# A nanobody against a Roseomonas phage tail assembly chaperone

The target is the phage tail assembly chaperone protein (E, or 41 or 14) from Roseomonas.

Target sequence: MHDDDAILDVDVIEEIPPKRINFPAIEFAGKKYDRLVLRSPTAQALDEAEAKSVQSTSIAGAVHLIHRVSGLPLGVCLQLDPRVLHLAGAYFERFTPPAPKAGGDA

Starting nanobody, numbered sequentially along the chain: QVQLVESGGGLVQAGGSLRLSCAASGSTLTIHIGGWYRQAPGKQRELVATILSDGSTYYADSVKGRFTISRDNAKNTVYLQMNSLKPEDTAVYYCRHLIKYRGPLDYYWGQGTQVTVSS

Predicted complex (target, then binder):
Amino acid sequence: MHDDDAILDVDVIEEIPPKRINFPAIEFAGKKYDRLVLRSPTAQALDEAEAKSVQSTSIAGAVHLIHRVSGLPLGVCLQLDPRVLHLAGAYFERFTPPAPKAGGDA
Amino acid sequence: QVQLVESGGGLVQAGGSLRLSCAASGSTLTIHIGGWYRQAPGKQRELVATILSDGSTYYADSVKGRFTISRDNAKNTVYLQMNSLKPEDTAVYYCRHLIKYRGPLDYYWGQGTQVTVSS
């Protein structure tokens, strides 16, 4: 049996599907918004959101990241329910590395 | 218990200025998003301006360059400086803040203050 001996250690990145979050309508600029769709953020968007979280609060970072990945106007993102911010945060955590375990694997 | 107290509304001639204040009462609170909204008779309430705890701001297109939102964190107060006022700015102005205070993060509203701009 001859198999692929040239590559012995392969990591596969699982695709994470987009997430839709529904919410009570927000009126902005003559339009109503009642949903958003989050997609995989780029490394740049994550870095920008992290910078805002360090300089300000995690709320500022979350608002920025949602704006970048959902296409919602910033004015809508600034009015989102805190529970929407929480659900979005949980989705985005899937794209950050897990925290290191207690010192075992430097 | 968080309460938002607005002040500074009134009657002003076109081209004039007003400064609105919104003080949040309560010890040990954080205003994550400070905001001002307005509602003219027969119209829907609209966002005017917001300010985050890092001082970054957002303005509706209709007020850019004329209105300035600011905050004094030591006083838990958010301000709206309104310059070059127009009759179209006539509305009840409300502050609305996203606040963390002892309980869950939530929005709080002020009572509203009337701004009337005469031509």
């Amino acid at each position: 049996m001859h198999d692929d001996d040239a590559i012995l250690d392969v990591d596969v990145i699982e695709e994470i599907p987009p997430k839709r979050i529904n919410f009570p309508a927000i009126e902005f600029a003559g339009k109503k918004y009642d949903r958003l769709v989050l997609r995989s953020p780029t490394a740049q968007a994550l870095d920008e959101a992290e910078a805002k979280s360090v300089q300000s609060t995690s709320i500022a970072g979350a608002v920025h990241l949602i704006h970048r990945v959902s296409g919602l106007p910033l004015g809508v993102c600034l009015q989102l329910d805190p529970r929407v911010l929480h659900l979005a945060g949980a989705y985005f955590e899937r794209f950050t590395p897990p925290a290191p375990k207690a010192g075992g694997d430097a | 218990q968080v309460q938002l107290v607005e002040s500074g509304g009134g009657l002003v001639q076109a081209g004039g200025s007003l400064r609105l204040s919104c003080a949040a009462s309560g010890s040990t609170l954080t205003i994550h998003i400070g905001g001002w909204y307005r509602q003219a008779p027969g119209k829907q309430r609209e966002l005017v301006a917001t300010i985050l705890s890092d001082g970054s701001t957002y303005y509706a297109d209709s007020v850019k360059g004329r209105f300035t939102i600011s905050r004094d964190n030591a006083k838990n107060t958010v301000y709206l400086q309104m310059n070059s006022l127009k009759p179209e700015d006539t509305a009840v102005y409300y502050c609305r803040h996203l606040i963390k205070y002892r309980g869950p993060l939530d929005y709080y509203w002020g009572q509203g203050t009337q701004v009337t701009v005469s031509s």

All structures and binding effects here are computed rather than measured, and may be mistaken.

1. What does p.Leu52Met + p.Tyr58Phe do in the nanobody's CDR2? The mutant ranks better and becomes the incumbent, the design on which further replacements are made. Met52 keeps leucine's contact with target Leu78 and also reaches target Ala60. Phe58, like the tyrosine, lies against target Phe28, Leu74, Gly75 and Leu78. Methionine's reach and the removal of a hydroxyl may both suit this nonpolar surface, but their effects cannot be separated.

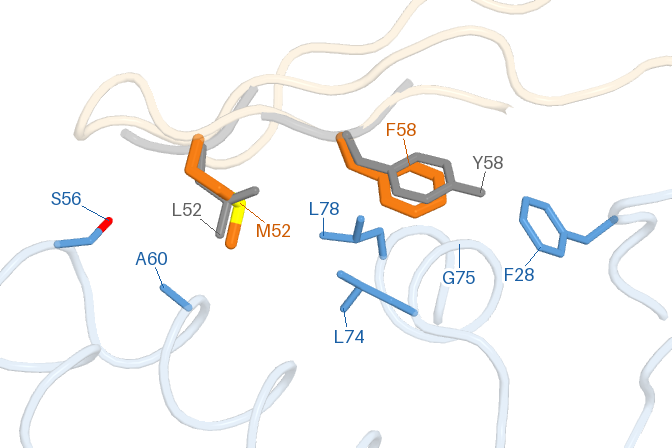
Replacements p.Leu52Met + p.Tyr58Phe, old side chains gray and new ones orange, with target Phe28, Ala60, Leu74 and Leu78 in blue. Only one of the repeated predictions is pictured each time, with dashes for its possible hydrogen bonds; some don't hold up in repeat predictions, and the text doesn't count them.

2. How does p.Ile33Arg fare in CDR1? It ranks far worse. Ile33 rests against target Ile59, whereas the mutant cannot be placed reliably. A long, charged side chain is probably a poor match for that hydrophobic spot.

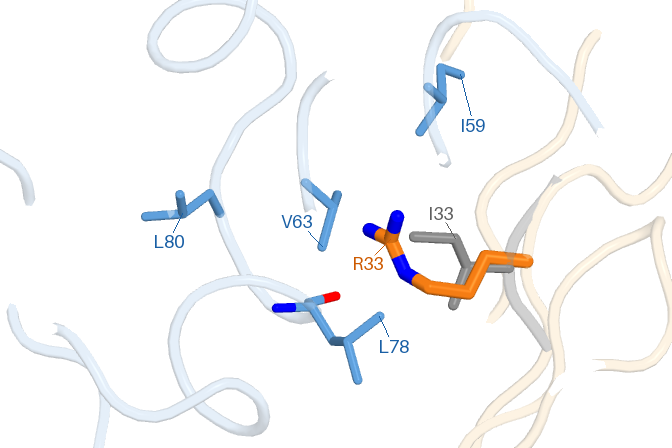
Replacement p.Ile33Arg, overlaid on the incumbent's pose, with target Ile59, Val63, Leu78 and Leu80.

3. What follows from p.Leu98Tyr in CDR3? Computed binding goes down. Tyrosine preserves the contact with target Pro82 and adds a hydrogen bond to the backbone of target Leu80. However, binder Tyr37 loses its bond to target Gln79, and binder Met52 and Tyr107 lose interactions with target Leu78. The larger ring may unsettle the surrounding fit.

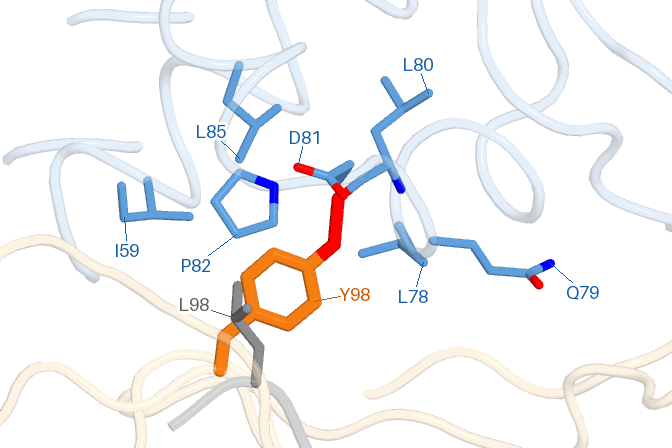
Replacement p.Leu98Tyr with target Leu78, Gln79, Leu80 and Pro82.

4. Where does p.Phe58Ile + p.Leu105Ile land? It ranks far worse, and its binding geometry is uncertain. In the incumbent, Phe58 covers the patch around target Leu74, while Leu105 meets target Ile59 and Pro82. Isoleucine branches close to the backbone and might fit either site poorly.

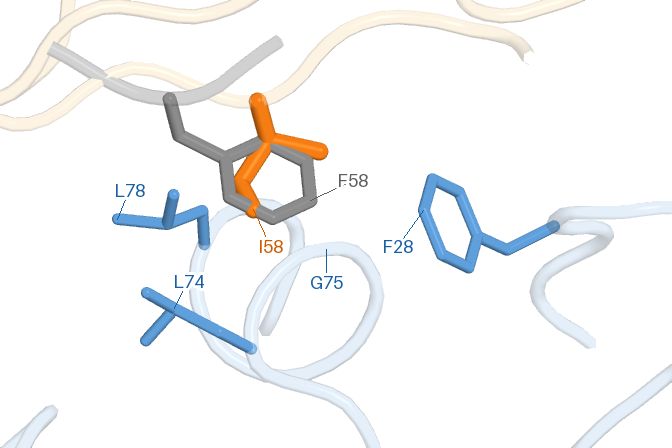
Replacement p.Phe58Ile with target Phe28, Leu74, Gly75 and Leu78.

5. What about p.Asp54Trp + p.Asp106Pro? Computed binding drops sharply, and no dependable model of the complex emerges. Binder Asp54 ordinarily sits against target Ser56, and binder Asp106 grazes target Pro82. Tryptophan's bulk, proline's backbone constraint or the loss of negative charge could each be responsible.

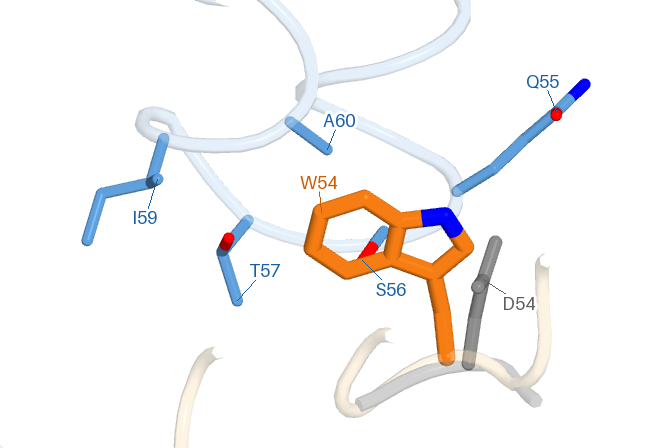
Replacement p.Asp54Trp, overlaid on the incumbent's pose, with target Gln55, Ser56 and Thr57.

6. Which way does p.Ser53Phe move computed binding? It goes up, and the replacement is kept. Serine's hydrogen bond to target Ser56 gives way to a ring lying against target Thr57. Binder His32 gains a hydrogen bond to that threonine, although binder Met52 loses touch with target Leu78. The new packing plausibly outweighs a polar bond for which water competes.

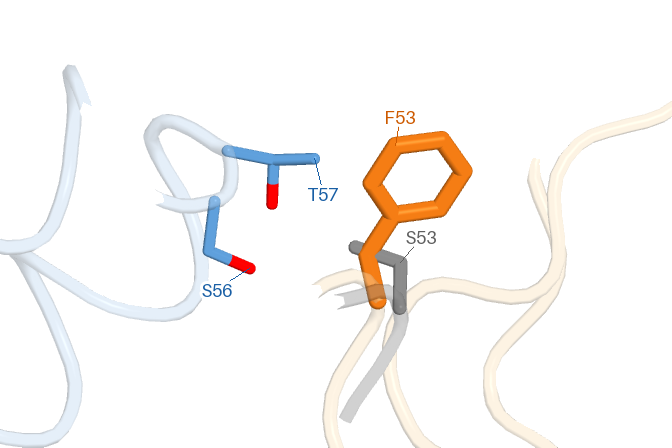
Replacement p.Ser53Phe with target Ser56 and Thr57.

7. What happens with p.Ser56Asp + p.Pro104Ser in the binder? This mutant ranks better, and both replacements carry forward. Neither original residue has a lasting target contact, nor does Ser104. Asp56, however, forms a salt bridge with target Lys52, and binder Asp54 now meets target Gln55. Charge pairing is the likeliest explanation, though a contribution from Ser104 remains possible.

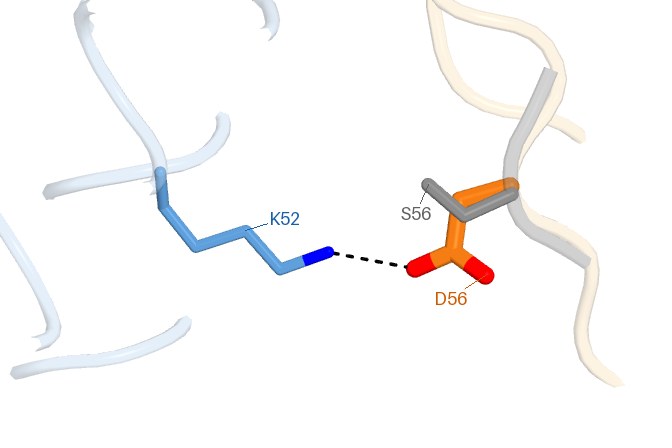
Replacement p.Ser56Asp with target Lys52.

8. How does p.Thr50Ser + p.Asp56Gln compare? It ranks far worse than the incumbent. Binder position 50 only brushes target Leu78 with either residue. Neutral Gln56 gives up the salt bridge to target Lys52, and binder Asp54 loses target Gln55. This again suggests that the charge pair matters, without isolating it.

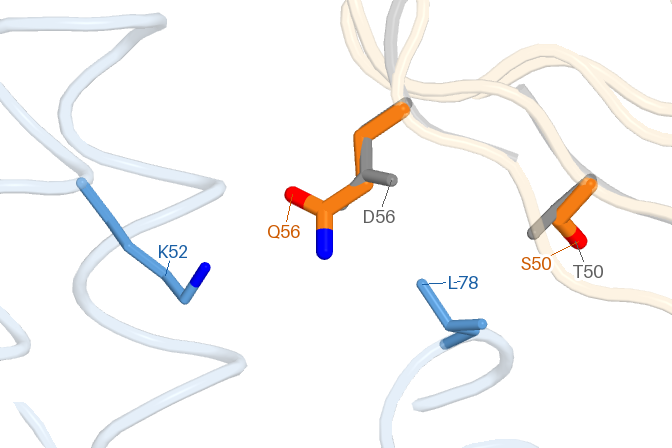
Replacements p.Thr50Ser + p.Asp56Gln with target Lys52 and Leu78.

9. What comes of enlarging CDR3 side chains with p.Leu98Tyr + p.Tyr107Trp? Computed binding goes down steeply. Tyr98 reaches target Ile59 as well as Pro82, but binder Leu105 loses that proline. Where Tyr107 hydrogen-bonds to the target backbone at Leu78, Gln79 and Leu80, tryptophan bonds only at Leu80. Since Tyr98 is unfavorable alone, the decline cannot simply be assigned to Trp107.

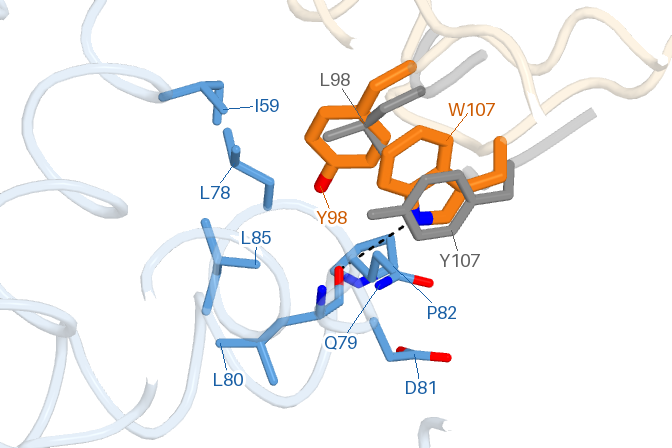
Replacements p.Leu98Tyr + p.Tyr107Trp with target Ile59 and Leu78 through Pro82.

10. And p.His32Ile, in CDR1? The ranking is about level, so the incumbent stays. Isoleucine retains contact with target Thr57 and Ile59 but cannot make histidine's hydrogen bond to Thr57. Binder Met52 picks up target Val63, while binder Ile33 loses target Ile59. The bond appears dispensable, or the repacking offsets its loss.

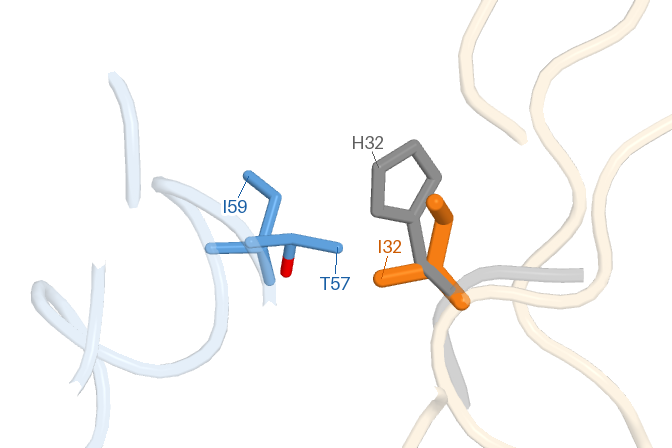
Replacement p.His32Ile with target Thr57 and Ile59.

11. What does the charge reversal p.Lys100Glu do in CDR3? Computed binding goes up, making this the incumbent. Neither lysine nor glutamate consistently touches the target, and binder Gln44 loses its contact with target Glu27. The contacts do not explain the gain.

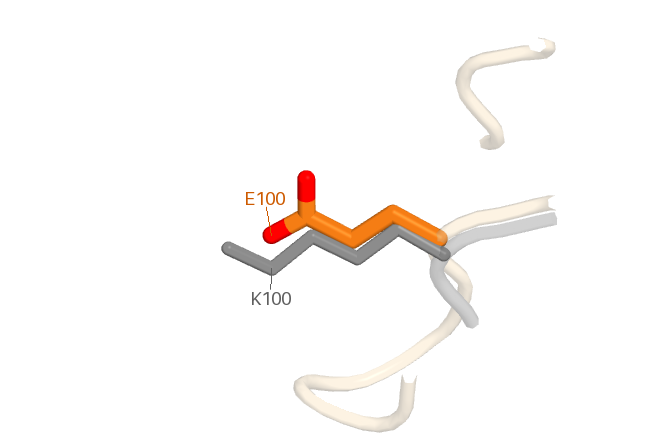
Replacement p.Lys100Glu, with no target residue near enough to draw.

12. Where does p.Phe53Leu + p.Leu105Phe rank? Far worse than the incumbent. Leu53 still meets target Thr57, and Phe105 touches target Ile59 in addition to Pro82. Yet binder Asp54 loses both its contact with target Gln55 and its backbone hydrogen bond with target Ser56. Either replacement might shift CDR2 away from that helix.

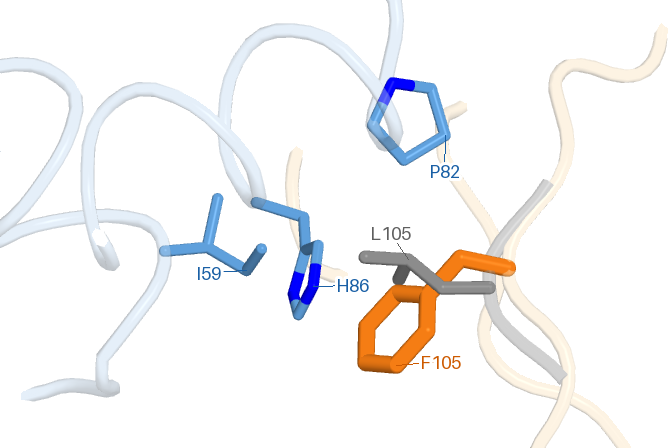
Replacement p.Leu105Phe with target Ile59, Pro82 and His86.

13. What is the effect of p.Ile33Gln + p.Phe58Leu? Computed binding falls a long way. Gln33 trades packing against target Ile59 for a hydrogen bond to the backbone of target Leu78, while binder Tyr107 loses its own bond there. Leu58 keeps the ring's neighbors. Reduced hydrophobic coverage at either position could account for the fall.

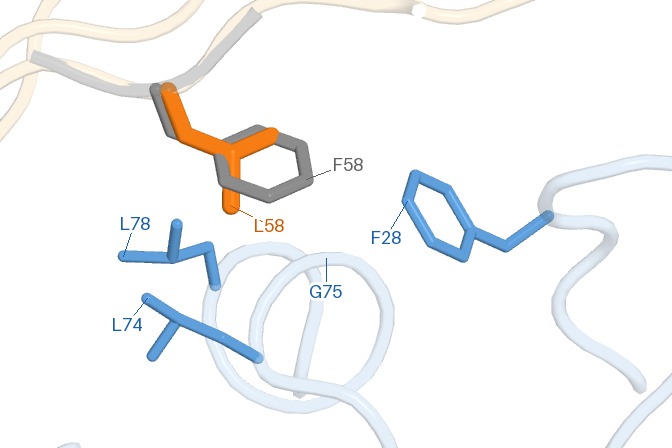
Replacement p.Phe58Leu with target Phe28, Leu74, Gly75 and Leu78.

14. How about p.Phe53Ser + p.Phe58Trp? The pair ranks far worse. Ser53 leaves target Thr57 and recovers its bond to target Ser56, while binder Asp54 loses target Gln55. Trp58 covers the same patch as phenylalanine, and binder Gln44, Leu47 and Thr50 even gain contacts. Undoing the favorable Phe53 probably contributes, leaving tryptophan's share unknown.

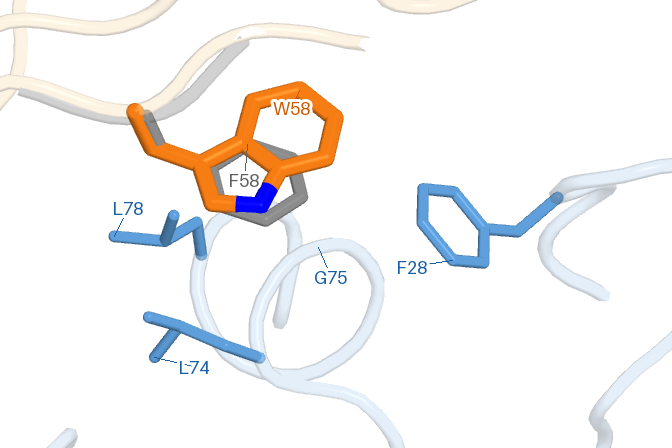
Replacement p.Phe58Trp with target Phe28, Leu74, Gly75 and Leu78.

15. What does p.His32Thr + p.Asp106Ile bring? Computed binding goes down. Thr32 keeps target Ile59 but loses target Thr57, which both histidine and isoleucine reach. Ile106 gives up a negative charge and a faint contact with target Pro82. Lost packing on Thr57 is a reasonable suspect, but either replacement could matter.

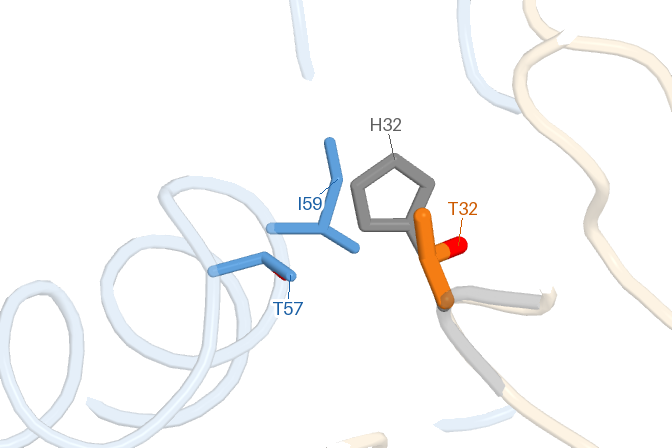
Replacement p.His32Thr with target Thr57 and Ile59.

16. How does the design respond to p.Arg96Pro, at the base of CDR3? It ranks far worse. Arginine only skims target Gln79, and proline makes no persistent contact, so the interface explains little. Proline, which lacks a backbone amide hydrogen, may distort the strand supporting the loop.

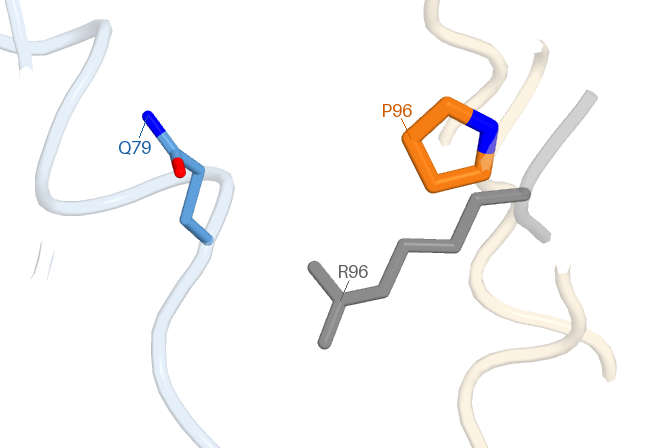
Replacement p.Arg96Pro with target Gln79.

17. What results from p.Tyr107Val? Computed binding is essentially unchanged, and the incumbent keeps its tyrosine. Valine gives up the hydrogen bonds to the target backbone at Leu78, Gln79 and Leu80 and scarcely reaches target Pro82. Binder Arg96 gains a bond to the backbone of target Gln79, which may compensate.

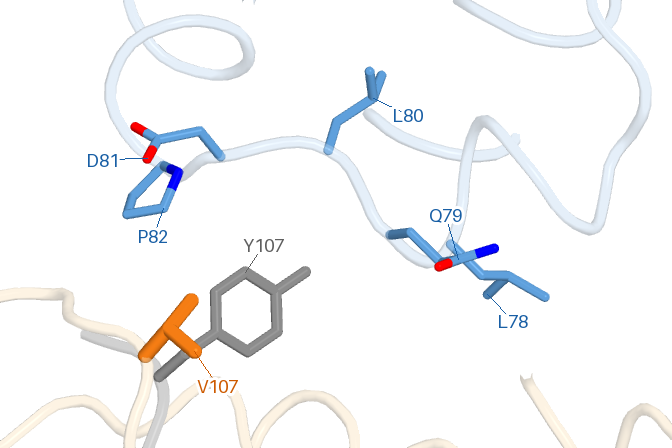
Replacement p.Tyr107Val with target Leu78 through Pro82.

18. What does p.Asp54Ser do in CDR2? The mutant ranks far worse, with no trustworthy placement on the target. Asp54 lies against target Gln55 and Ser56 and shares a backbone hydrogen bond with the latter. Since both small serine and bulky tryptophan (in a pair) fare badly here, aspartate's particular charge or shape seems important.

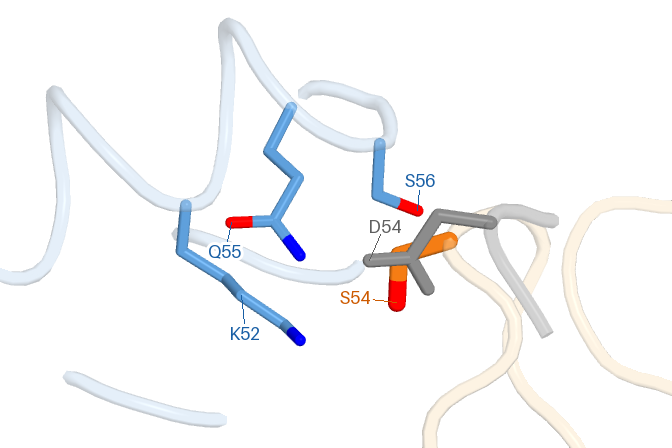
Replacement p.Asp54Ser, overlaid on the incumbent's pose, with target Lys52, Gln55 and Ser56.

The best design overall is mutant 11, which ranks far better than the start and has a confidently predicted interface. It carries p.Leu52Met + p.Ser53Phe + p.Ser56Asp + p.Tyr58Phe + p.Lys100Glu + p.Pro104Ser.

Final sequence: QVQLVESGGGLVQAGGSLRLSCAASGSTLTIHIGGWYRQAPGKQRELVATIMFDGDTFYADSVKGRFTISRDNAKNTVYLQMNSLKPEDTAVYYCRHLIEYRGSLDYYWGQGTQVTVSS

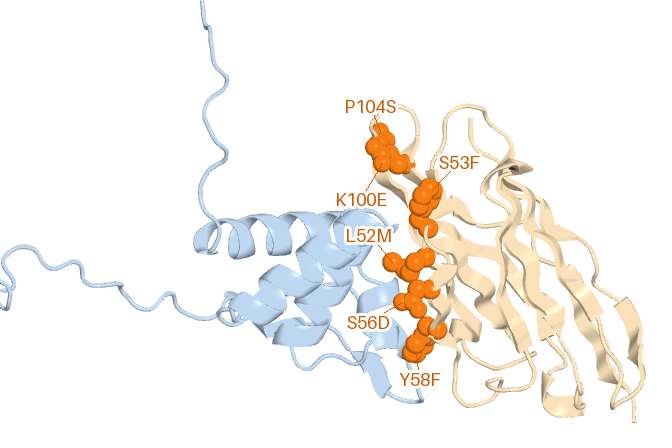
The final complex, target pale blue and binder pale orange, with side chains that differ from the start as orange spheres.

So what does this target want from a binder? The predictions favor a CDR2 that combines nonpolar packing with acidic residues. Binder Met52 and Phe58 cover the hydrophobic surface around target Leu78, and binder Phe53 rests on target Thr57. Binder Asp54 sits against target Gln55 and Ser56, while binder Asp56 pairs with target Lys52.

Around that core, they favor hydrophobic Ile33 against target Ile59, histidine or isoleucine at binder position 32 reaching target Thr57, and leucines at binder positions 98 and 105 beside target Pro82. Framework Tyr37 and Leu47 meet target Gln79, though neither is varied. Binder Glu100 is preferred to lysine for no visible reason, and binder position 107 accepts valine about as well as tyrosine.

The predictions argue against arginine at binder position 33, serine at 54, proline at 96 and tyrosine at 98. On the weaker evidence of paired replacements, they also discourage neutralizing Asp56 or exchanging Phe58 for an aliphatic side chain or a larger ring.